User: The target is an alpha-D-phosphohexomutase alpha/beta/alpha domain-containing protein from Bacteroidota, possibly just one domain of it: MALIKSISGIRGTIGGKVDDNLTPLDVVKFTSAFGTWLQNNKNKKDLTLVIGRDARISGQMVSSLVTATLQGLGINVIDLGLSTTPTVEVMVPELNADGGIILTASHNPKQWNALKLLNDKGEFINGQAGAEVLAIAESEDFNYAKVDNLGKYETRNDGFDIHIKRFGLANGRCGCYQSQKIQKWG

The starting design is a 67-residue minibinder: QSEAEEAIEFLEEIAEMAEEAKEQGDFPTGFSKERIEEFIRLIERFGKKSKYSKKFSKLKKKFEKFQ

Here is the predicted structure of the unmutated complex.
């Protein structure tokens, strides 16, 4: 059916056959590849990724596979649950995370889903990083954590609240609005 | 990119997600009545600005349907 590898992510149709579609094994493979890429490219041991998904029917299944795989690599997970692309982008630097994965296929029909890959600035990874991720996926050179070093998992439900606050609060009576620069928390 | 443009992108994706969830016969817990009201208040803050007032008015109507 369809499995499309792009600069900053993987998208495909749910079901079908491995390597032809976005099957559970494909989700695990590409998540493992991105997690491994982060391990190879970040000079730190305790990595954390922010995850968010849209409301499509496959979202819960794909998110469960992604989060469990990251934990298996020894990568900590902050799961926002239902979120938007711009909110996950904001929350990565807000939480001082090492990257993120957005699970959405936007306007595509319901059988589609995707893994969209973010760097530690909340930006989509560039073409060179994407090529490196795909090379790791092809080699399957993954090193999963031993039991005592599995990644931690937590949920947060405050992503929209934090994002809304970044738009600034202005009382309309005076007509004065204060522009606030969006900044990393640190 | 202006703060209003970012708000439009954010709210349009929220509305799209809510419509998809509703079509599947399920409205996600994260879109409570209180959360929808917060989105409407955000729309009202930006709707006072003339440049994007038509887009924010359309968004407000969409969100009112989720209540």
């Amino acid at each position: 059916m369809a499995l499309i590898k792009s600069i900053s992510g993987i998208r495909g149709t749910i079901g079908g056959k491995v390597d032809d579609n976005l099957t559970p094994l494909d989700v695990v493979k590409f998540t493992s590849a991105f997690g491994t890429w982060l391990q190879n490219n970040k000079n730190k041991k305790d990595l954390t990724l922010v995850i968010g998904r849209d409301a499509r029917i496959s979202g819960q299944m794909v998110s469960s596979l992604v989060t469990a795989t990251l934990q298996g690599l020894g990568i900590n997970v902050i799961d926002l649950g239902l979120s938007t692309t711009p909110t996950v982008e904001v929350m990565v630097p807000e939480l001082n995370a090492d990257g993120g994965i957005i699970l959405t296929a936007s306007h595509n029909p319901k059988q589609w889903n995707a893994l969209k890959l973010l760097n530690d600035k909340g930006e989509f990874i560039n073409g060179q990083a994407g090529a490196e991720v795909l090379a790791i996926a092809e080699s399957e050179d993954f090193n999963y954590a031993k039991v005592d070093n599995l990644g931690k998992y937590e949920t947060r439900n405050d992503g929209f609240d934090i994002h809304i606050k970044r738009f600034g609060l202005a009382n309309g009576r005076c007509g004065c609005y204060q522009s606030q620069k969006i900044q990393k928390w640190g | 990119q202006s703060e209003a443009e970012e708000a439009i992108e954010f709210l349009e994706e929220i509305a799209e997600m809510a419509e998809e969830a509703k079509e599947q016969g399920d409205f996600p817990t994260g879109f409570s009545k209180e959360r929808i009201e917060e989105f409407i208040r955000l729309i009202e803050r930006f709707g006072k600005k003339s440049k994007y007032s038509k887009k924010f008015s359309k968004l407000k109507k969409k969100f009112e349907k989720f209540q």

What is the site like?

Reply: Target Phe160, Ile164 and Phe167 form a hydrophobic helical face, with Asp161 at its edge. Nearby lie the target's Leu82 to Pro86 stretch and loops bearing Asp54 and His107. The binder meets them mainly with its first and third helices. All structures and binding changes here are computed, not measured.

User: What does M17I do? Binder Met17 in helix 1 rests on target Asp54, Leu82 and Ser83.

Reply: Predicted binding is improved, and this mutant becomes the incumbent, the base for further swaps. Ile17 keeps the same partners, while binder Glu13 gains contact with target Thr85. A stiffer, branched side chain may fill this spot with less loss of freedom.

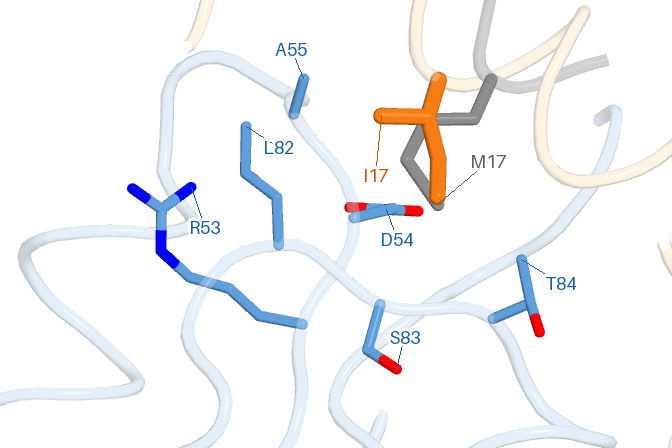
M17I beside target Asp54, Leu82 and Ser83, with the old side chain gray, the new one orange and target residues blue. In every panel, a dashed line is a polar contact in that particular model; the text goes by what most predictions agree on, which may be fewer bonds.

User: And E16D? Binder Glu16 lies against target His107 and hydrogen-bonds to it.

Reply: Predicted binding is essentially unchanged, so the incumbent stays. The shorter Asp16 hardly reaches the histidine, suggesting that this bond contributes little.

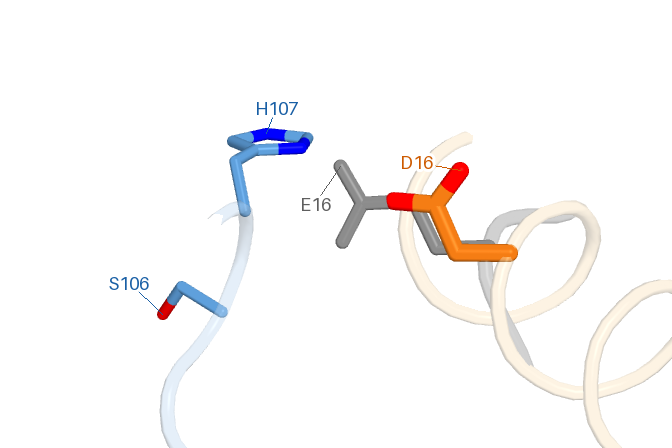
E16D near target Ser106 and His107.

User: What about F10E, Q24F, P28Y and F31W together? Binder Phe10 sits among target Phe160, His163, Ile164 and Phe167. Gln24 touches target Ile57, Pro28 target Leu82, and Phe31 target Phe160.

Reply: The combination is predicted to be severely damaging and is dropped. No reliable complex emerges. Putting a charge at position 10 against hydrophobic side chains is a plausible cause, though the swaps cannot be separated.

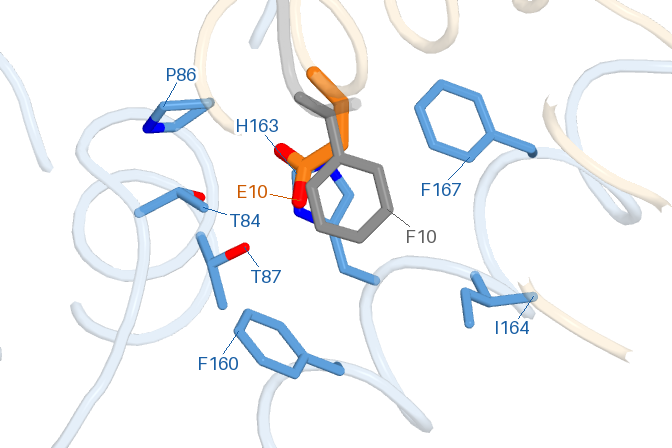
F10E, overlaid on the earlier pose, among target Phe160, His163, Ile164 and Phe167.

User: How do E3N and L42F fare? Binder Glu3 and Leu42, from helices 1 and 3, both contact target Phe167.

Reply: Computed binding goes down, and neither is kept. Asn3 still meets that ring, and Phe42 touches target Ile164, Phe167 and Leu169. The added contacts leave the loss unexplained.

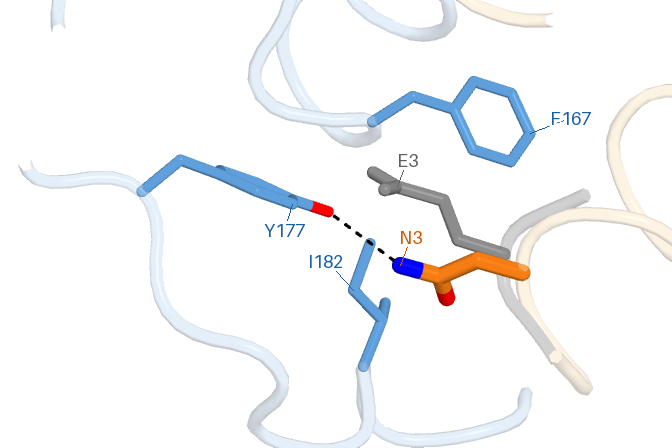
E3N near target Phe167, with the old binder overlaid on the new pose.

User: Suppose F10L, E16S, R35Y and F46L are combined. Binder Phe10 occupies the hydrophobic face and Glu16 bonds to target His107. Arg35 forms a salt bridge with target Asp161, and Phe46 leans on target Phe167.

Reply: This is expected to be a far weaker binder, with no trustworthy placement, and is discarded. Leucine offers less surface at position 10 and tyrosine cannot form the salt bridge, so either could contribute.

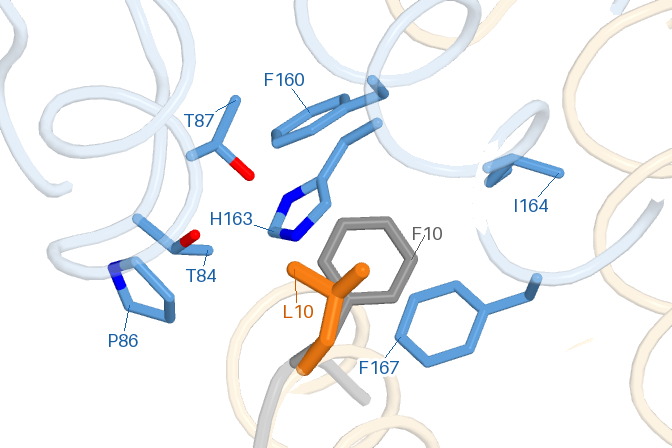
F10L beside target Phe160, His163, Ile164 and Phe167.

User: What does E3R do alone, given binder Glu3's contact with target Phe167?

Reply: It is predicted to be tolerated, without displacing the incumbent. Arg3 only grazes the ring, so charge here seems to matter little in this background.

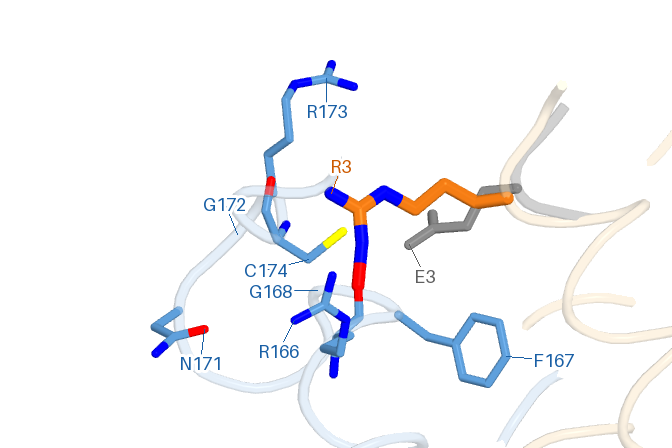
E3R near target Arg166 and Phe167.

User: Consider F10Q, E13N, I17F and E20Y. Binder Phe10 covers the hydrophobic face, Glu13 hydrogen-bonds to target Thr85's side chain and backbone, and Ile17 meets target Asp54, Leu82 and Ser83. Glu20 sits near target Asp54's like charge, but bonds to target Ala55's backbone and pairs with target Arg56.

Reply: Predicted binding is sharply reduced, and the mutant is set aside. Its position on the target is uncertain. Altering so much of helix 1's binding face probably disrupts both packing and hydrogen bonds, with no single swap identifiable as the cause.

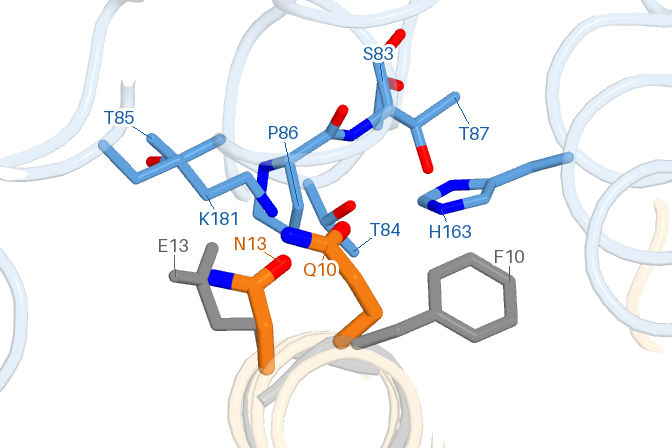
F10Q and E13N, overlaid on the earlier pose, near target Thr84, Thr85 and His163.

User: What of E9Y, E20R and F46Y? Binder Glu9 touches target Pro86 and pairs with target Lys184, Glu20 pairs with target Arg56, and Phe46 contacts target Phe167.

Reply: Predicted binding is weaker, so the incumbent holds. Tyr9 keeps the proline contact and Tyr46 adds a hydrogen bond to target Phe167's backbone. However, both salt bridges vanish and Arg20 faces target Arg56's positive charge, which may outweigh that gain.

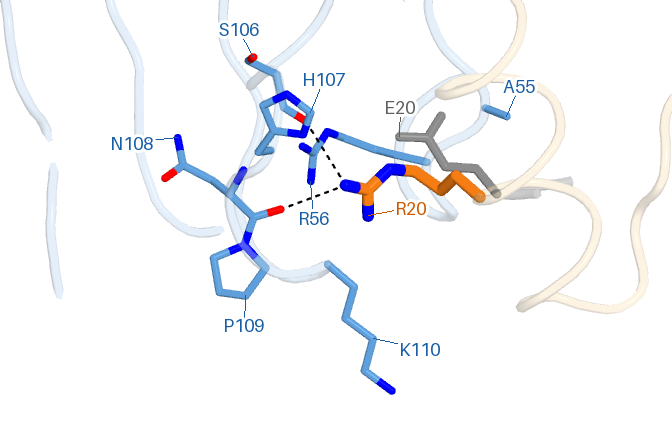
E20R beside target Ala55 and Arg56.

User: And I14T with L42Y? Binder Ile14 touches target Thr84 and Phe160, while Leu42 touches target Phe167.

Reply: Computed binding goes down steeply, leaving no dependable pose, and both are rejected. Each brings a hydroxyl toward hydrophobic surroundings, which may be costly. Leu42's neighbourhood may also suit a large ring poorly, as L42F hints.

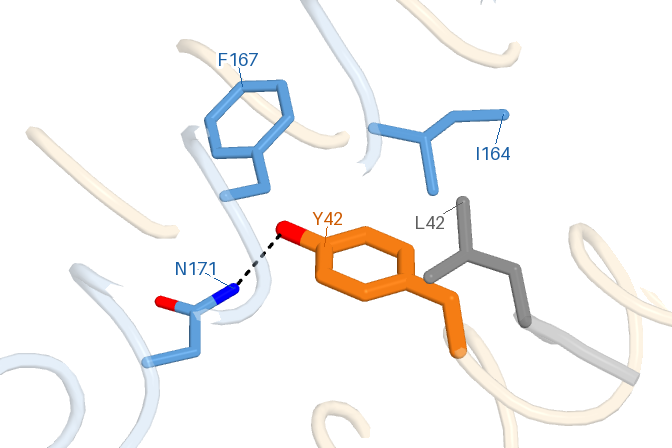
L42Y near target Ile164, Phe167 and Asn171.

User: What happens with A7I? Binder Ala7 in helix 1 sits against target Phe167.

Reply: It is predicted to be damaging, so alanine stays. Ile7 still touches the ring, but binder Glu9 loses target Pro86 and Glu13 loses its side-chain bond to target Thr85. The extra bulk probably nudges the helix out of place.

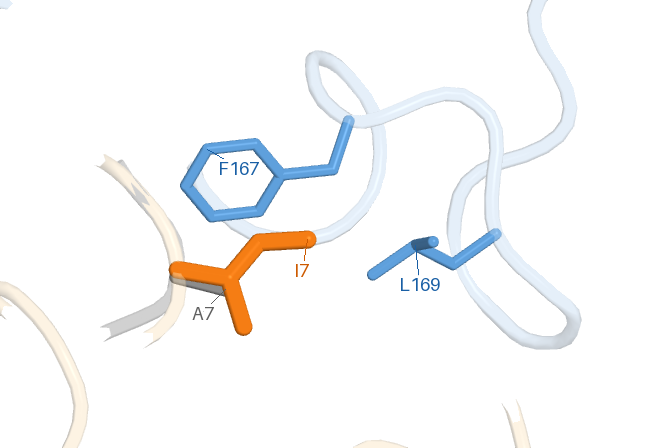
A7I beside target Phe167 and Leu169.

User: How about E3Q and R45H? Binder Glu3 contacts target Phe167, and Arg45 in helix 3 has no consistent partner in the incumbent.

Reply: The pair is predicted to be advantageous and is carried forward. Gln3 keeps the ring contact, His45 meets target Leu169, and binder Glu16 gains a hydrogen bond to target Ser106. Less charge beside the hydrophobic face may help, though neither swap is isolated.

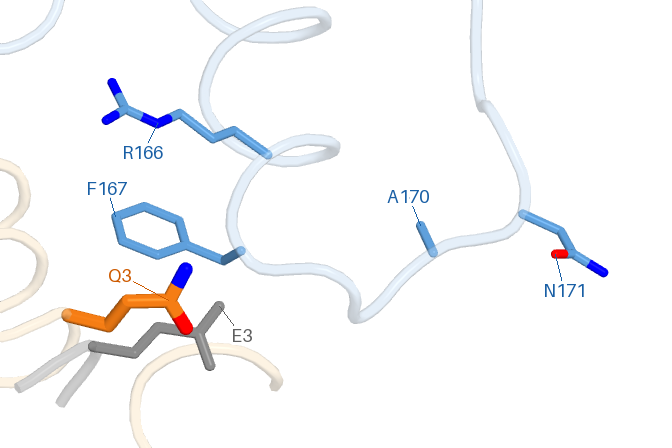
E3Q near target Phe167, Ala170 and Asn171.

User: What do I14A, G30Y and F46E do? Binder Ile14 touches target Thr84 and Phe160, Gly30 in helix 2 has no lasting contact, and Phe46 rests on target Phe167.

Reply: Predicted binding is stronger, making this the incumbent. Ala14 and Glu46 scarcely reach the target, but Tyr30 lies against target Gly81 and Leu82, and binder Asp26 forms a salt bridge with target Arg53. Binder Glu20 loses its pairing with target Arg56. Helix 2's new contacts plausibly outweigh the losses, and large hydrophobic residues at 14 and 46 appear dispensable here.

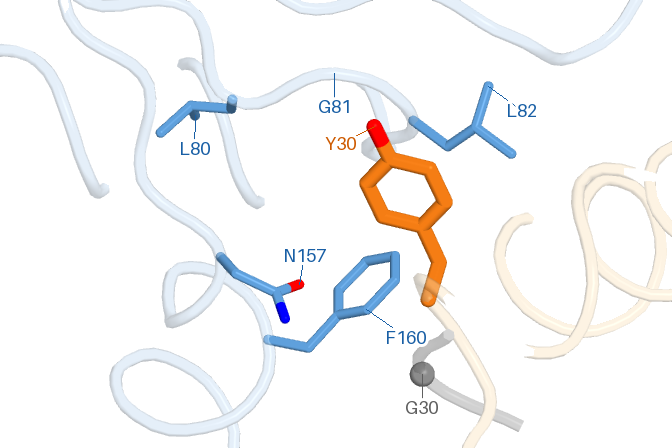
G30Y near target Gly81, Leu82 and Phe160.

User: And F31L? Binder Phe31 reaches from a loop to target Phe160.

Reply: This is expected to be a weaker binder, so phenylalanine remains. Leu31 makes no steady contact. Binder Tyr30 trades target Gly81 for Phe160, and the salt bridge to target Arg53 disappears. The ring at 31 probably helps position helix 2 as well as covering the target.

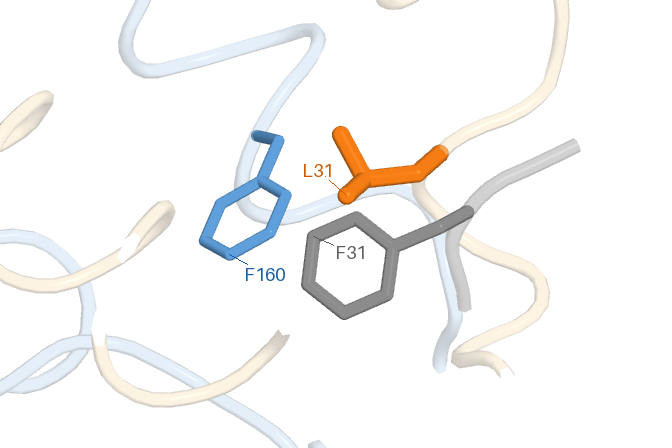
F31L near target Phe160.

User: What about Q3R, Q24R, D26E and E38K? Binder Gln3 touches target Phe167 and bonds to its backbone, and Asp26 pairs with target Arg53. Gln24 only brushes target Ala55 and Ile57, as Glu38 does target Ile164.

Reply: Computed binding goes up, and all four are kept. Arg3 hydrogen-bonds to the backbones of target Phe167 and Ala170, and Arg24 lies along target Ile57. Glu26 retains the salt bridge while reaching target Gln60 and Leu82. Lys38 pairs with target Asp161 and contacts target Ile164. Longer reach and better charge matching probably help, but the credit cannot be divided.

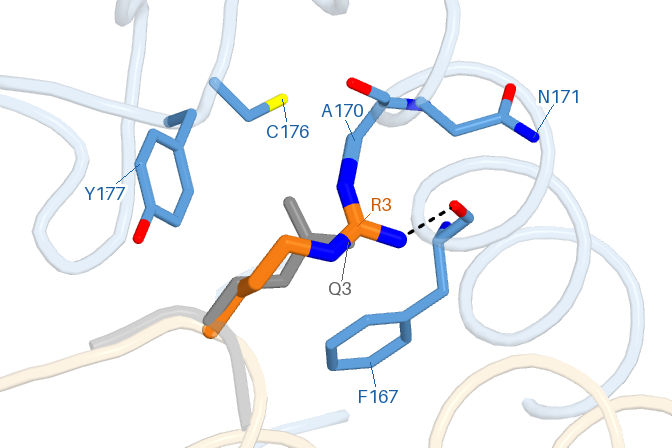
Q3R beside target Phe167, Ala170 and Asn171.

User: How do E13D, A14Q and E16K fare? Binder Glu13 bonds to target Thr85, Ala14 just grazes target Thr84, and Glu16 bonds to target His107.

Reply: Predicted binding is much weaker, with no credible docked arrangement, so the incumbent stands. Asp13 may be too short for the threonine bonds, Gln14 may crowd the interface, and Lys16 reverses a charge. Any could contribute.

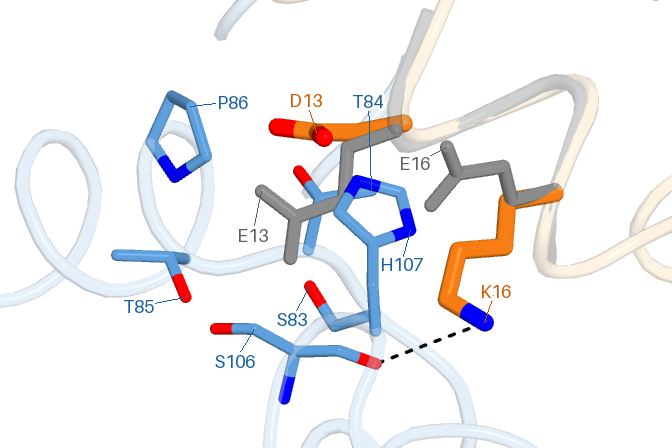
E13D and E16K near target Thr84, Thr85 and His107.

User: Which design is best overall?

Reply: The one completed by Q3R, Q24R, D26E and E38K. It has a confidently modelled interface and is expected to be a far stronger binder than the start: QSRAEEAIEFLEEAAEIAEEAKERGEFPTYFSKERIEKFIRLIEHEGKKSKYSKKFSKLKKKFEKFQ

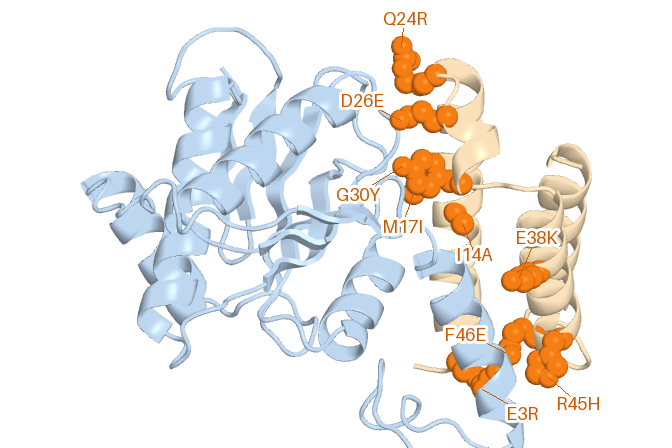
The final complex, with the target pale blue, the binder pale orange and side chains that differ from the start as orange spheres.

User: What does this target want from a binder?

Reply: The predictions favor hydrophobic cover for target Phe160, Ile164 and Phe167, supplied by binder Phe10, Phe31, Phe39 and Leu42, with a small Ala7. Along the target's Gly81 to Thr85 stretch, they favor binder Ile17, Tyr30 and a hydrogen-bonding Glu13. At the rim, they favor an acid at binder position 26 for target Arg53, and bases at 35 and 38 for target Asp161.

They argue against bulk at binder position 7 and losing the ring at 31. Less certainly, since these swaps come only in groups, they disfavor replacing Phe10, shortening Glu13, aromatics at 42 and a positive charge at 20 facing target Arg56.